The target is a SnoaL-like domain-containing protein from Venturiales.

Target sequence (residues cited without a prefix): MKLAFILSTATFAWATELRPNPKATPNCPGRPVSPAEQLCIFKDFVNLFYIKKDIPTAFQTHVLESYIQHNPNFPSGRQIAQDGLAKYIPPLNITVAKISLSDSTGWVMAKQVTAAQHAEGKGAYTVVVDVFRMDGSCVVEHWDVVQPRPVGASNPLAMLDRQGFGDVVRGCDAKVR

Starting antibody Fv (heavy chain H: and light chain L:, each numbered sequentially): VH: EVQLVESGGGLVQPGGSLRLSCAASGFTLSSYPMSWVRQAPGKGLEWVSVILQQGFIDYADSVKGRFTISRHNSKNTLYLQMNSLRAEDTAVYYCARGSKGLDVWGQGTTVTVSS VL: DIVMTQSPSFLSASVGDRVTITCRASQGSKYNKVAWYQQKPGKAPKLLIYAASKLYSGVPSRFSGSGSGTEFTLTISSLQPEDFATYYCQQEYVFFPMTFGQGTKLEIK

The two are predicted to dock like this:
């Protein structure tokens, strides 16, 4: 009996280690969803990432394990992006100005202010446009474009200087997770 | 020609403050990761801080909460604000441009923290 | 933090020798983001190798880098008198602190 028990225990442990399937997230791998559902899923991802800055939940809920990254400084992969962004995002003051989702491509335009920029009190900020490809329910790929606000802009409506960007993630009642 | 020139080093008492500057020429500073690296007398290199193109910032634990990295894009200049200085902060401070390793370095500026 | 440990800390060799300096990361560098630098007394460091094995522009071809995971090497295939310097490895991956090794002083005899 002890020998049979040991073989069963070793077999279970060995079999568990020999099943290297990637752990699926609630929304990944992608499943087919309607455009309306896809928008609500994207809004939940934006809320978690940019507003709540709960990077672990955003990535573990919505992002594919292989997550393809095109930012010049960051490698591909969900876990590595999650770990790095969990360090970098929470210290930022982020205002989400616009979002759009069309043809499974999600766009986020955001104003970012670092702690240093805030402490200086000179109104410095950076605009980031983040672009995400979705595969059905799943966020799978990312690009970005980054522009610092130039000093001395003469346009009173420069970049994201105006206020009042509304609640861009509101208005969804579909299950997103 | 790509060049970095640090300035602002000097003698300061413990608990004091100092701001280092790093003027960049021949390239747009905000298009690259920029780092501060220090070297205490007779010691090795110690990474201090980085600022990425998108404004993400990180610090070595030894300076976190006391030092602040920043940049002024129209002046093409990187800064290091150093507060609550300690004797162990005594070093030559280099600014360096990154992307493919730290490929461009300044000459360094010396900070001495002594009573 | 990723700790970068160089070996040896001090090395003495003759002109023409093949020299190898090793750098071990406390955690694997899955993306091969390791750089090597040369520093002469009183001077700023100079980049030699980036991305573990890519030779920086203008660096003599006698310098080469290799390795992956936790083990990385810098090789000088035929030591020249001007190669007397201290050498540093660095973890250059921006999601982690960009720490340096403690250095290897190379003395030419």
């Amino acid at each position: 009996m002890k020998l049979a028990f040991i073989l069963s225990t070793a077999t279970f442990a060995w079999a568990t280690e020999l099943r290297p399937n990637p752990k699926a997230t609630p929304n990944c791998p992608g499943r087919p969803v309607s455009p309306a559902e896809q928008l609500c899923i994207f809004k939940d991802f934006v809320n978690l990432f940019y507003i709540k800055k709960d990077i672990p939940t955003a990535f573990q809920t919505h992002v594919l394990e292989s997550y393809i990254q095109h930012n010049p400084n960051f490698p591909s992969g969900r876990q590595i992006a999650q770990d790095g962004l969990a360090k970098y995002i929470p210290p930022l003051n982020i205002t989400v100005a616009k979002i759009s989702l069309s043809d499974s491509t999600g766009w986020v335009m955001a104003k970012q202010v670092t702690a240093a920029q805030h402490a200086e009190g000179k109104g410095a900020y950076t605009v980031v446009v983040d672009v995400f490809r979705m595969d059905g329910s799943c966020v799978v790929e990312h690009w970005d474009v980054v522009q610092p606000r130039p000093v001395g802009a003469s346009n009173p409506l420069a970049m994201l200087d105006r206020q009042g960007f509304g609640d861009v993630v509101r208005g969804c009642d579909a299950k997103v997770r | 020609e790509v060049q970095l020139v640090e300035s602002g080093g000097g003698l300061v008492q413990p608990g004091g403050s100092l701001r280092l500057s790093c003027a960049a020429s021949g390239f747009t500073l905000s298009s690259y990761p920029m780092s501060w690296v220090r070297q205490a007398p007779g010691k090795g290199l110690e990474w201090v801080s980085v600022i990425l193109q998108q404004g993400f910032i990180d610090y070595a634990d030894s300076v976190k909460g006391r030092f602040t990295i920043s940049r002024h894009n129209s002046k093409n200049t990187l800064y290091l604000q150093m507060n609550s200085l300690r004797a162990e902060d005594t070093a030559v401070y280099y600014c360096a441009r990154g992307s493919k390793g730290l490929d461009v370095w300044g000459q360094g500026t010396t900070v001495t923290v002594s009573s | 933090d990723i700790v970068m440990t160089q070996s040896p800390s001090f090395l003495s060799a003759s002109v023409g020798d093949r020299v190898t300096i090793t750098c071990r990361a406390s955690q694997g560098s899955k993306y091969n983001k390791v750089a090597w630098y040369q520093q002469k007394p009183g001077k700023a460091p100079k980049l030699l190798i980036y991305a573990a094995s890519k030779l920086y522009s203008g660096v003599p071809s006698r310098f080469s880098g290799s390795g992956s995971g936790t083990e990385f090497t810098l090789t000088i295939s035929s030591l020249q008198p001007e190669d007397f310097a201290t050498y540093y490895c660095q973890q250059e991956y921006v999601f982690f602190p960009m720490t340096f090794g403690q250095g290897t002083k190379l003395e030419i005899k």

All structures here are computed, so every effect on binding is a prediction rather than a measurement.

## Step 1: H:Q54T + H:F56H

With H:Q54T + H:F56H, the antibody is predicted to bind much worse than the starting design. In CDR-H2, H:Q54 originally rests against V146, and H:F56 against F74, Y88, I89 and L92. The variant cannot be placed reliably, but polar histidine plausibly suits this hydrophobic patch poorly, and threonine shortens the reach at H:54.

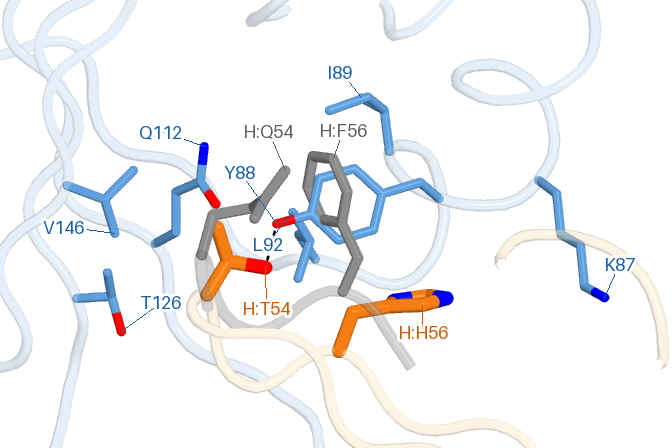
H:Q54T + H:F56H near Y88, I89, L92 and V146, with old side chains gray, new ones orange and target residues blue. The close-ups each come from a single predicted structure, whose polar contacts are dashed; some don't hold up in repeat predictions, and the text doesn't count them.

## Step 2: H:D58Y + L:Y31H

H:D58Y + L:Y31H is expected to give a weaker binder, so the starting design stays. Tyrosine cannot keep the salt bridge from H:D58 to K87, and histidine shrinks the CDR-L1 ring lying against P75 and I80. Either could matter, and the variant's binding position is too uncertain to show new contacts.

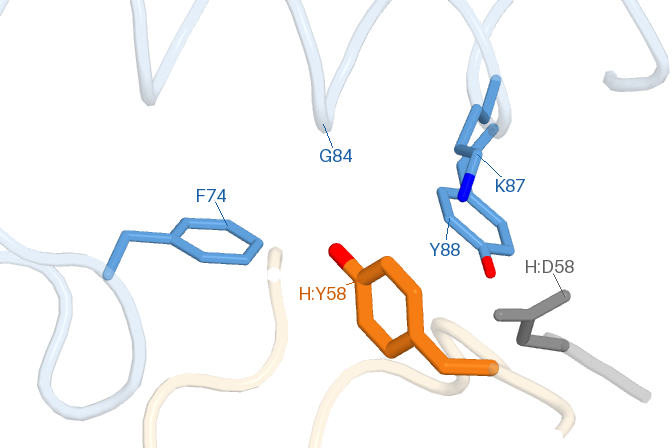
H:D58Y beside target residues F74, G84, K87 and Y88.

## Step 3: L:Y93S + L:F96L

The CDR-L3 pair L:Y93S + L:F96L is predicted to bind better and is carried forward. Serine gives up the tyrosine's packing against P75 and I80, while L:96 only grazes K87 before and after. Nearby, L:V94 gains a backbone hydrogen bond to K87, and L:F95 exchanges Y88 for P75. Smaller side chains may let the loop settle more favorably.

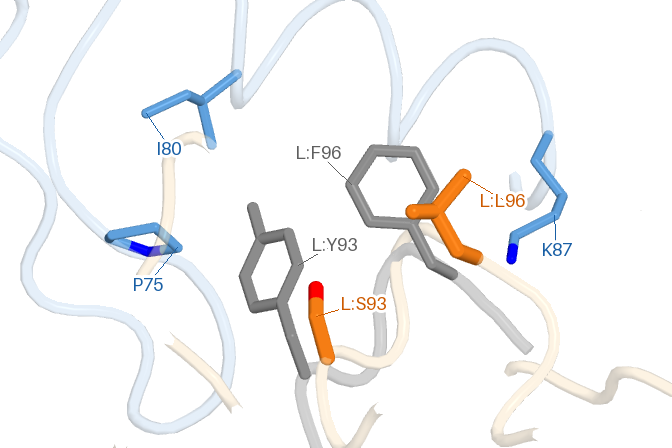
L:Y93S + L:F96L with target residues P75, I80 and K87.

## Step 4: H:Q53E + L:N32W

Adding H:Q53E + L:N32W yields a design predicted to bind more tightly, and both mutations are kept. Glutamate preserves the hydrogen bond to N73, and neither side chain at L:32 touches the target consistently. Elsewhere, H:L52 gains contact with F74, L:Y31 moves from I80 to S76 and G77, and L:V94 loses its bond to K87. These contacts do not clearly explain the gain.

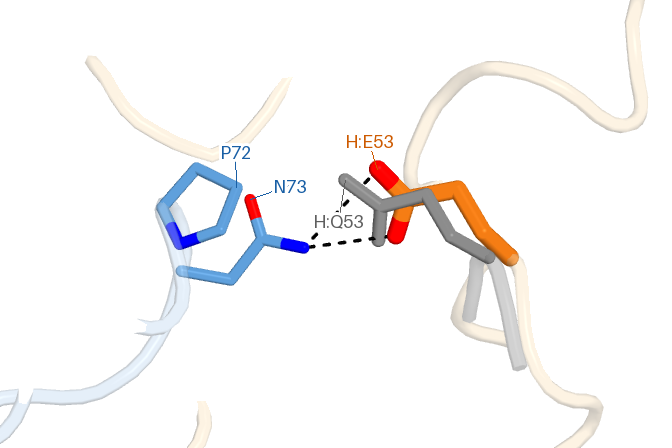
H:Q53E next to P72 and N73 of the target.

## Step 5: H:D58W + L:S29Y

H:D58W + L:S29Y is expected to produce a much stronger binder, which becomes the best design so far. Tryptophan trades the K87 salt bridge for aromatic packing against F74 and Y88. L:Y29, replacing a serine with no stable contact, lies along the helical residues Q79, I80 and D83 and hydrogen-bonds to D83. The antibody also shifts, and H:Q54 gains hydrogen bonds to N71 and D144. Both new rings probably help by burying more target surface.

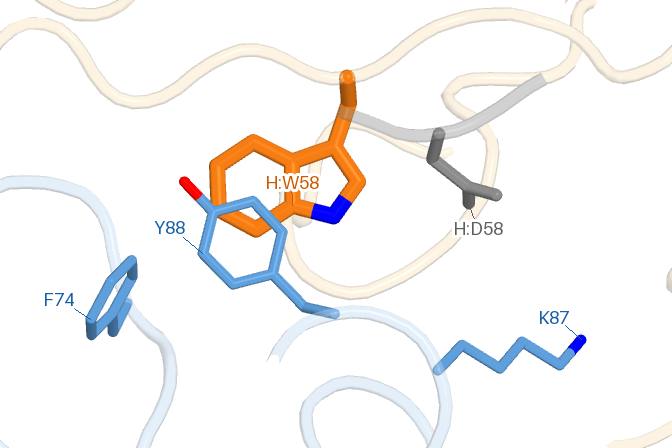
H:D58W among target residues F74, K87 and Y88.

## Step 6: H:W58D + L:S93Y

The double reversion H:W58D + L:S93Y is predicted to bind much more weakly than the step 5 design. The K87 salt bridge returns, and L:Y93 reaches F74, P75, I80 and G84. However, the tryptophan packing disappears, the antibody moves, and H:Q54 loses both hydrogen bonds. The added contacts apparently cannot compensate.

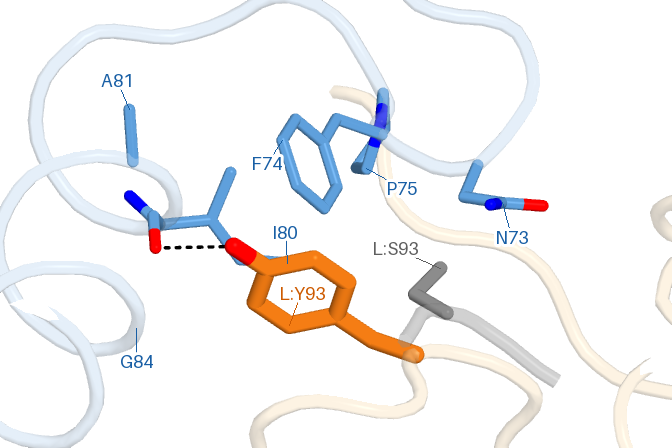
L:S93Y with target residues F74, P75, I80 and G84.

## Step 7: H:I57T + H:W58D

H:I57T + H:W58D is predicted to bind worse than the best design so far. Either residue at H:57 only brushes Y88. Aspartate again recovers the salt bridge as the antibody shifts and H:Q54 parts from N71 and D144. This repetition suggests that H:W58 both packs well and supports the orientation those bonds need.

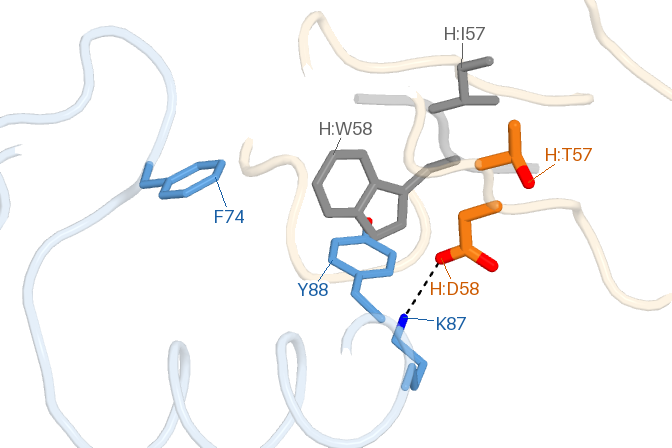
H:I57T + H:W58D near target residues F74, K87 and Y88.

## Step 8: H:L52S + L:V94H

A much weaker binder is expected from H:L52S + L:V94H, which is discarded. Beforehand, H:L52 sits against N73, and L:V94 against N73 and F74. Polar replacements may disturb this packing on the target loop, although no dependable model of the new complex emerges.

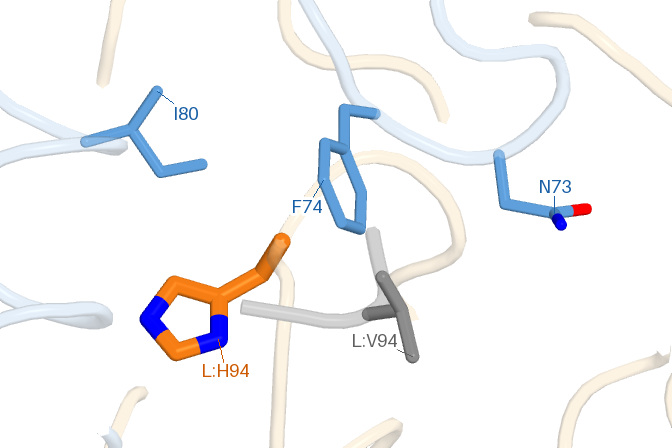
L:V94H near N73, F74 and I80, with the variant overlaid on the earlier design's pose.

## Step 9: H:L52Y + L:F95Y

H:L52Y + L:F95Y is predicted to bind much worse. H:Y52 still meets N73, while L:Y95 keeps the phenylalanine's partners and adds G84 and a hydrogen bond to Q69. Meanwhile, H:F56 loses V128 and L:S93 loses P75. The extra bulk may displace neighboring residues, but the contacts explain so large a drop poorly.

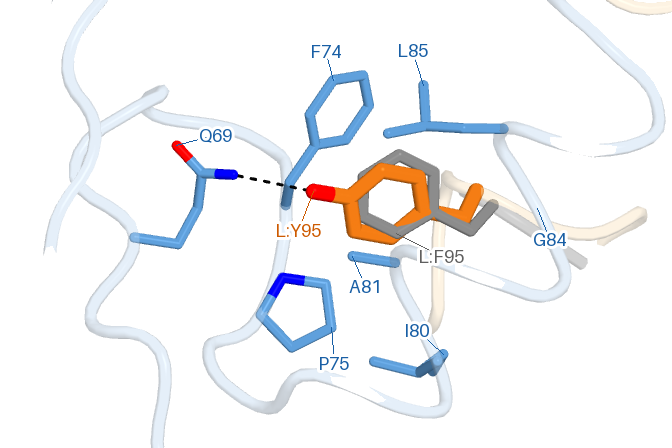
L:F95Y among target residues Q69, F74, P75, I80 and L85.

## Step 10: H:P33K + L:S93W

With H:P33K + L:S93W, the design is predicted to bind far more weakly. The CDR-H1 lysine hydrogen-bonds to N73, which proline scarcely reaches, and L:W93 adds N73 and F74 to the serine's contact with P75. L:W32, however, loses its contact with I80. Crowding or the loss of proline's rigidity could outweigh the gains.

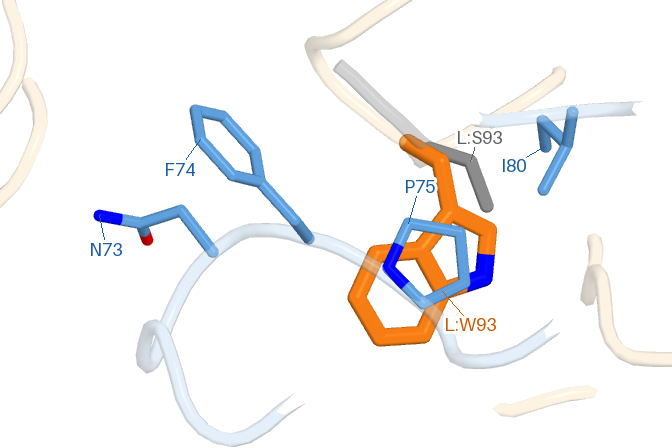
L:S93W beside target residues N73, F74, P75 and I80.

## Step 11: H:L52Q + L:F95Y

The H:L52Q + L:F95Y variant is expected to be a weaker binder than the step 5 design. Glutamine lies against N73 as leucine does, and L:Y95 again bonds to Q69. No lost contact accounts for the result, though burying new polar groups may cost more than the hydrogen bond returns.

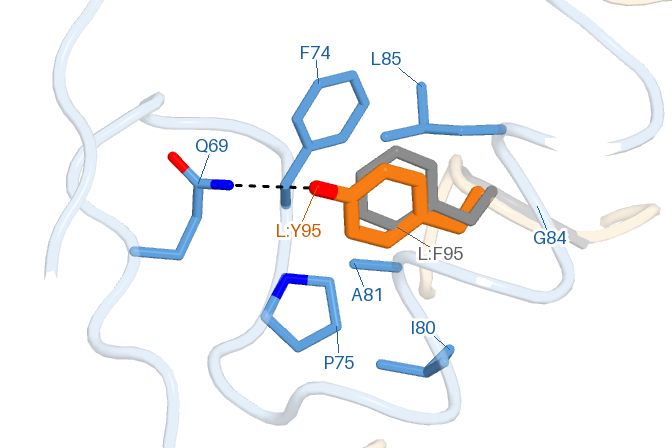
L:F95Y with Q69, F74, I80, A81 and G84 of the target.

## Step 12: H:L52D + L:F95Y

H:L52D + L:F95Y is predicted to bind much worse, and its placement on the target is uncertain. Only H:52 differs from step 11, so aspartate appears less suitable there than glutamine. Partly burying a charge where leucine meets N73 is a possible reason.

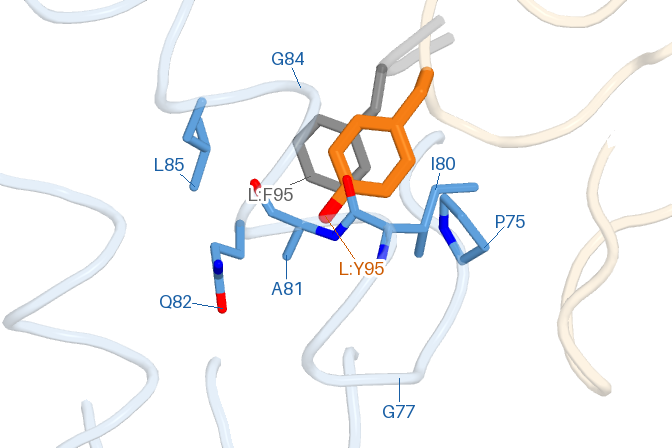
L:F95Y near P75, I80, A81 and L85, with the variant superimposed on the earlier design's pose.

## Step 13: H:L52Q + H:E53Q

For H:L52Q + H:E53Q, the prediction is a much weaker binder. H:Q52 adds a hydrogen bond to N73, and H:Q53 retains one. Yet H:F56 loses V128 and V146, and H:W58 loses F74, suggesting that the pair unsettles aromatic packing farther along CDR-H2.

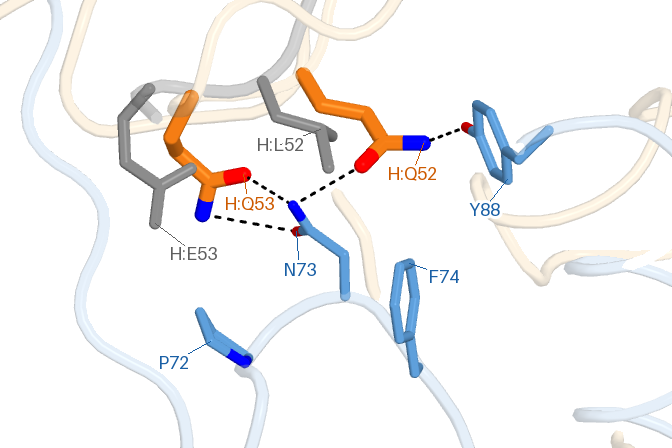
H:L52Q + H:E53Q near target residues P72, N73, F74 and Y88.

## Step 14: H:I57V + L:V94G

H:I57V + L:V94G is predicted to bind much more weakly. H:57 loses only a marginal contact with Y88, whereas L:G94 replaces valine's packing against N73 and F74 with a backbone hydrogen bond to N73. L:F95 also loses P75, and L:W32 loses I80. Glycine may leave CDR-L3 too flexible, although its effect is not isolated.

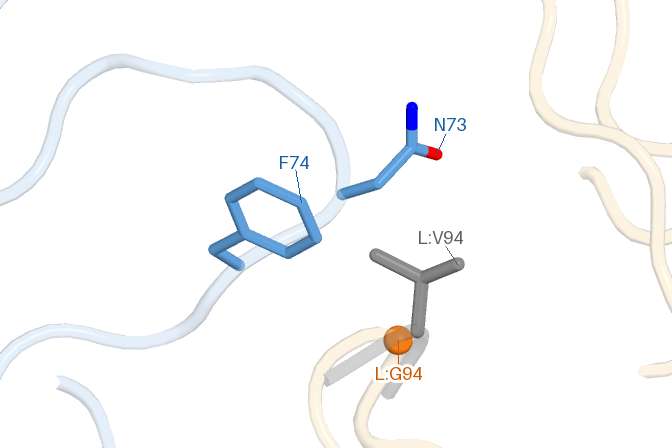
L:V94G beside N73 and F74 of the target.

## Step 15: L:Y29S + L:W32S

L:Y29S + L:W32S is expected to make a far weaker binder. The serines forfeit the packing against Q79, I80 and D83 and the hydrogen bond to D83, leaving a faint touch on I80. A new salt bridge between L:D1 and K87 does not appear to compensate, which argues for covering this helix with large side chains.

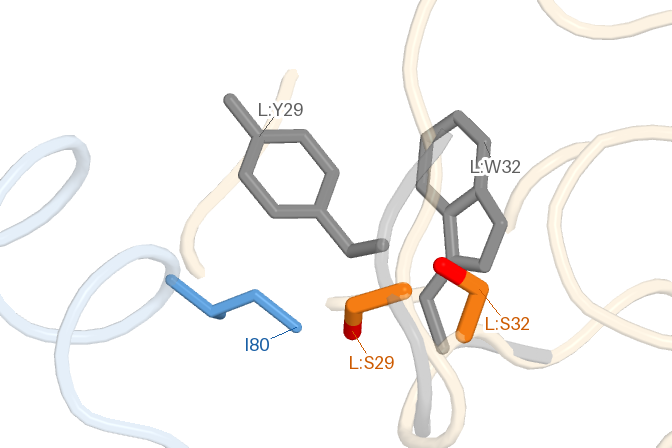
L:Y29S + L:W32S near I80, with the earlier binder overlaid on the new pose.

## Step 16: H:L52Y + L:L96W

The design carrying H:L52Y + L:L96W is predicted to bind far worse. Tyrosine maintains contact with N73, and tryptophan reaches D83 as well as I80. However, L:W32 loses I80 and L:S93 loses P75, so the larger residues may crowd an already filled interface.

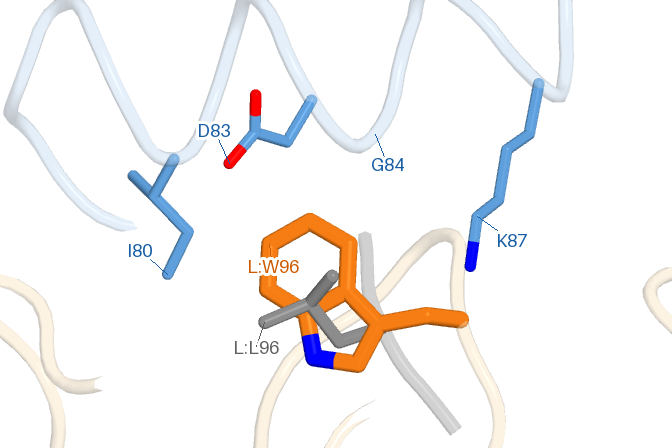
L:L96W with target residues I80, D83, G84 and K87.

## Step 17: H:F56Y + L:Y29W

H:F56Y + L:Y29W is predicted to bind much more weakly than the best design so far. H:Y56 keeps F74 and Y88 but leaves V128 and V146 for L85, I89 and L92. L:W29 retains only I80, losing the hydrogen bond to D83. As the antibody shifts, H:Q54 loses N71 and H:W58 loses F74. Ring shape and hydroxyl placement seem to matter beyond aromatic character alone.

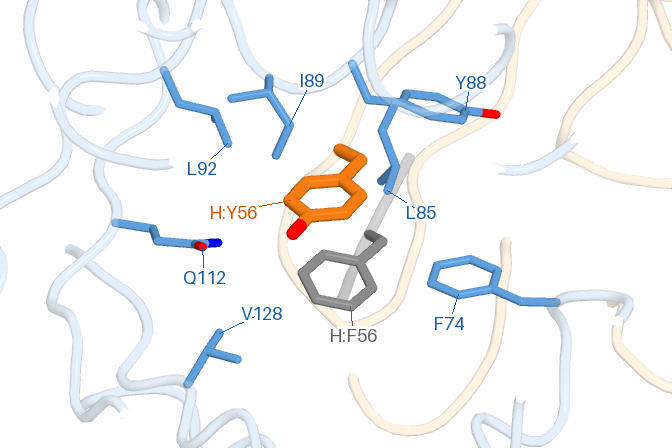
H:F56Y among target residues F74, L85, Y88, I89, L92 and V128.

## The final design and what the predictions favor

The best design overall comes from step 5 and is predicted to bind much better than the start. It carries H:Q53E + H:D58W + L:S29Y + L:N32W + L:Y93S + L:F96L, and its interface is modeled with confidence.

Final sequence: VH: EVQLVESGGGLVQPGGSLRLSCAASGFTLSSYPMSWVRQAPGKGLEWVSVILEQGFIWYADSVKGRFTISRHNSKNTLYLQMNSLRAEDTAVYYCARGSKGLDVWGQGTTVTVSS VL: DIVMTQSPSFLSASVGDRVTITCRASQGYKYWKVAWYQQKPGKAPKLLIYAASKLYSGVPSRFSGSGSGTEFTLTISSLQPEDFATYYCQQESVFLPMTFGQGTKLEIK

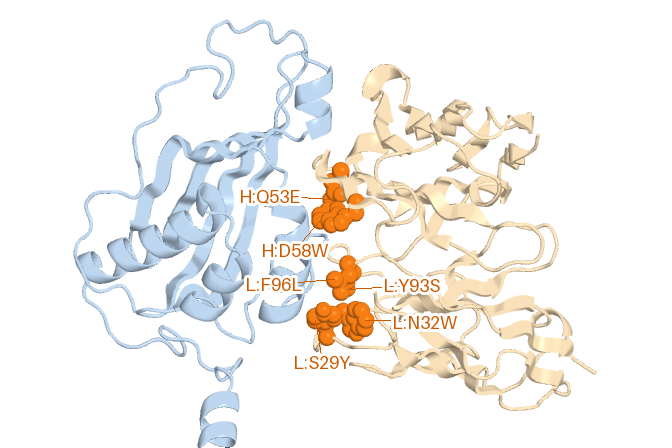
The final complex, with the target pale blue, the binder pale orange and side chains that differ from the start as orange spheres.

The predictions favor aromatic cover of two neighboring surfaces. On the first, H:F56 and H:W58 share F74 and Y88, with H:F56 extending to V128 and V146. On the second, L:Y29, L:W32 and L:F95 gather around I80, joined by L:L96. Polar side chains complete the interface through hydrogen bonds from H:E53 to N73, H:Q54 to N71 and D144, and L:Y29 to D83. Against the target loop from N73 to P75, the favored residues are modest in size: leucine at H:52, serine at L:93 and valine at L:94.

The predictions disfavor trading H:W58 for the K87 salt bridge, stripping the rings from L:29 and L:32, enlarging L:93 or L:96, making H:52 polar, and adding hydroxyls to H:F56 or L:F95. Because the mutations come in pairs, these individual preferences remain inferences. Overall, they favor preserving close hydrophobic packing over adding a hydrogen bond or salt bridge at its expense.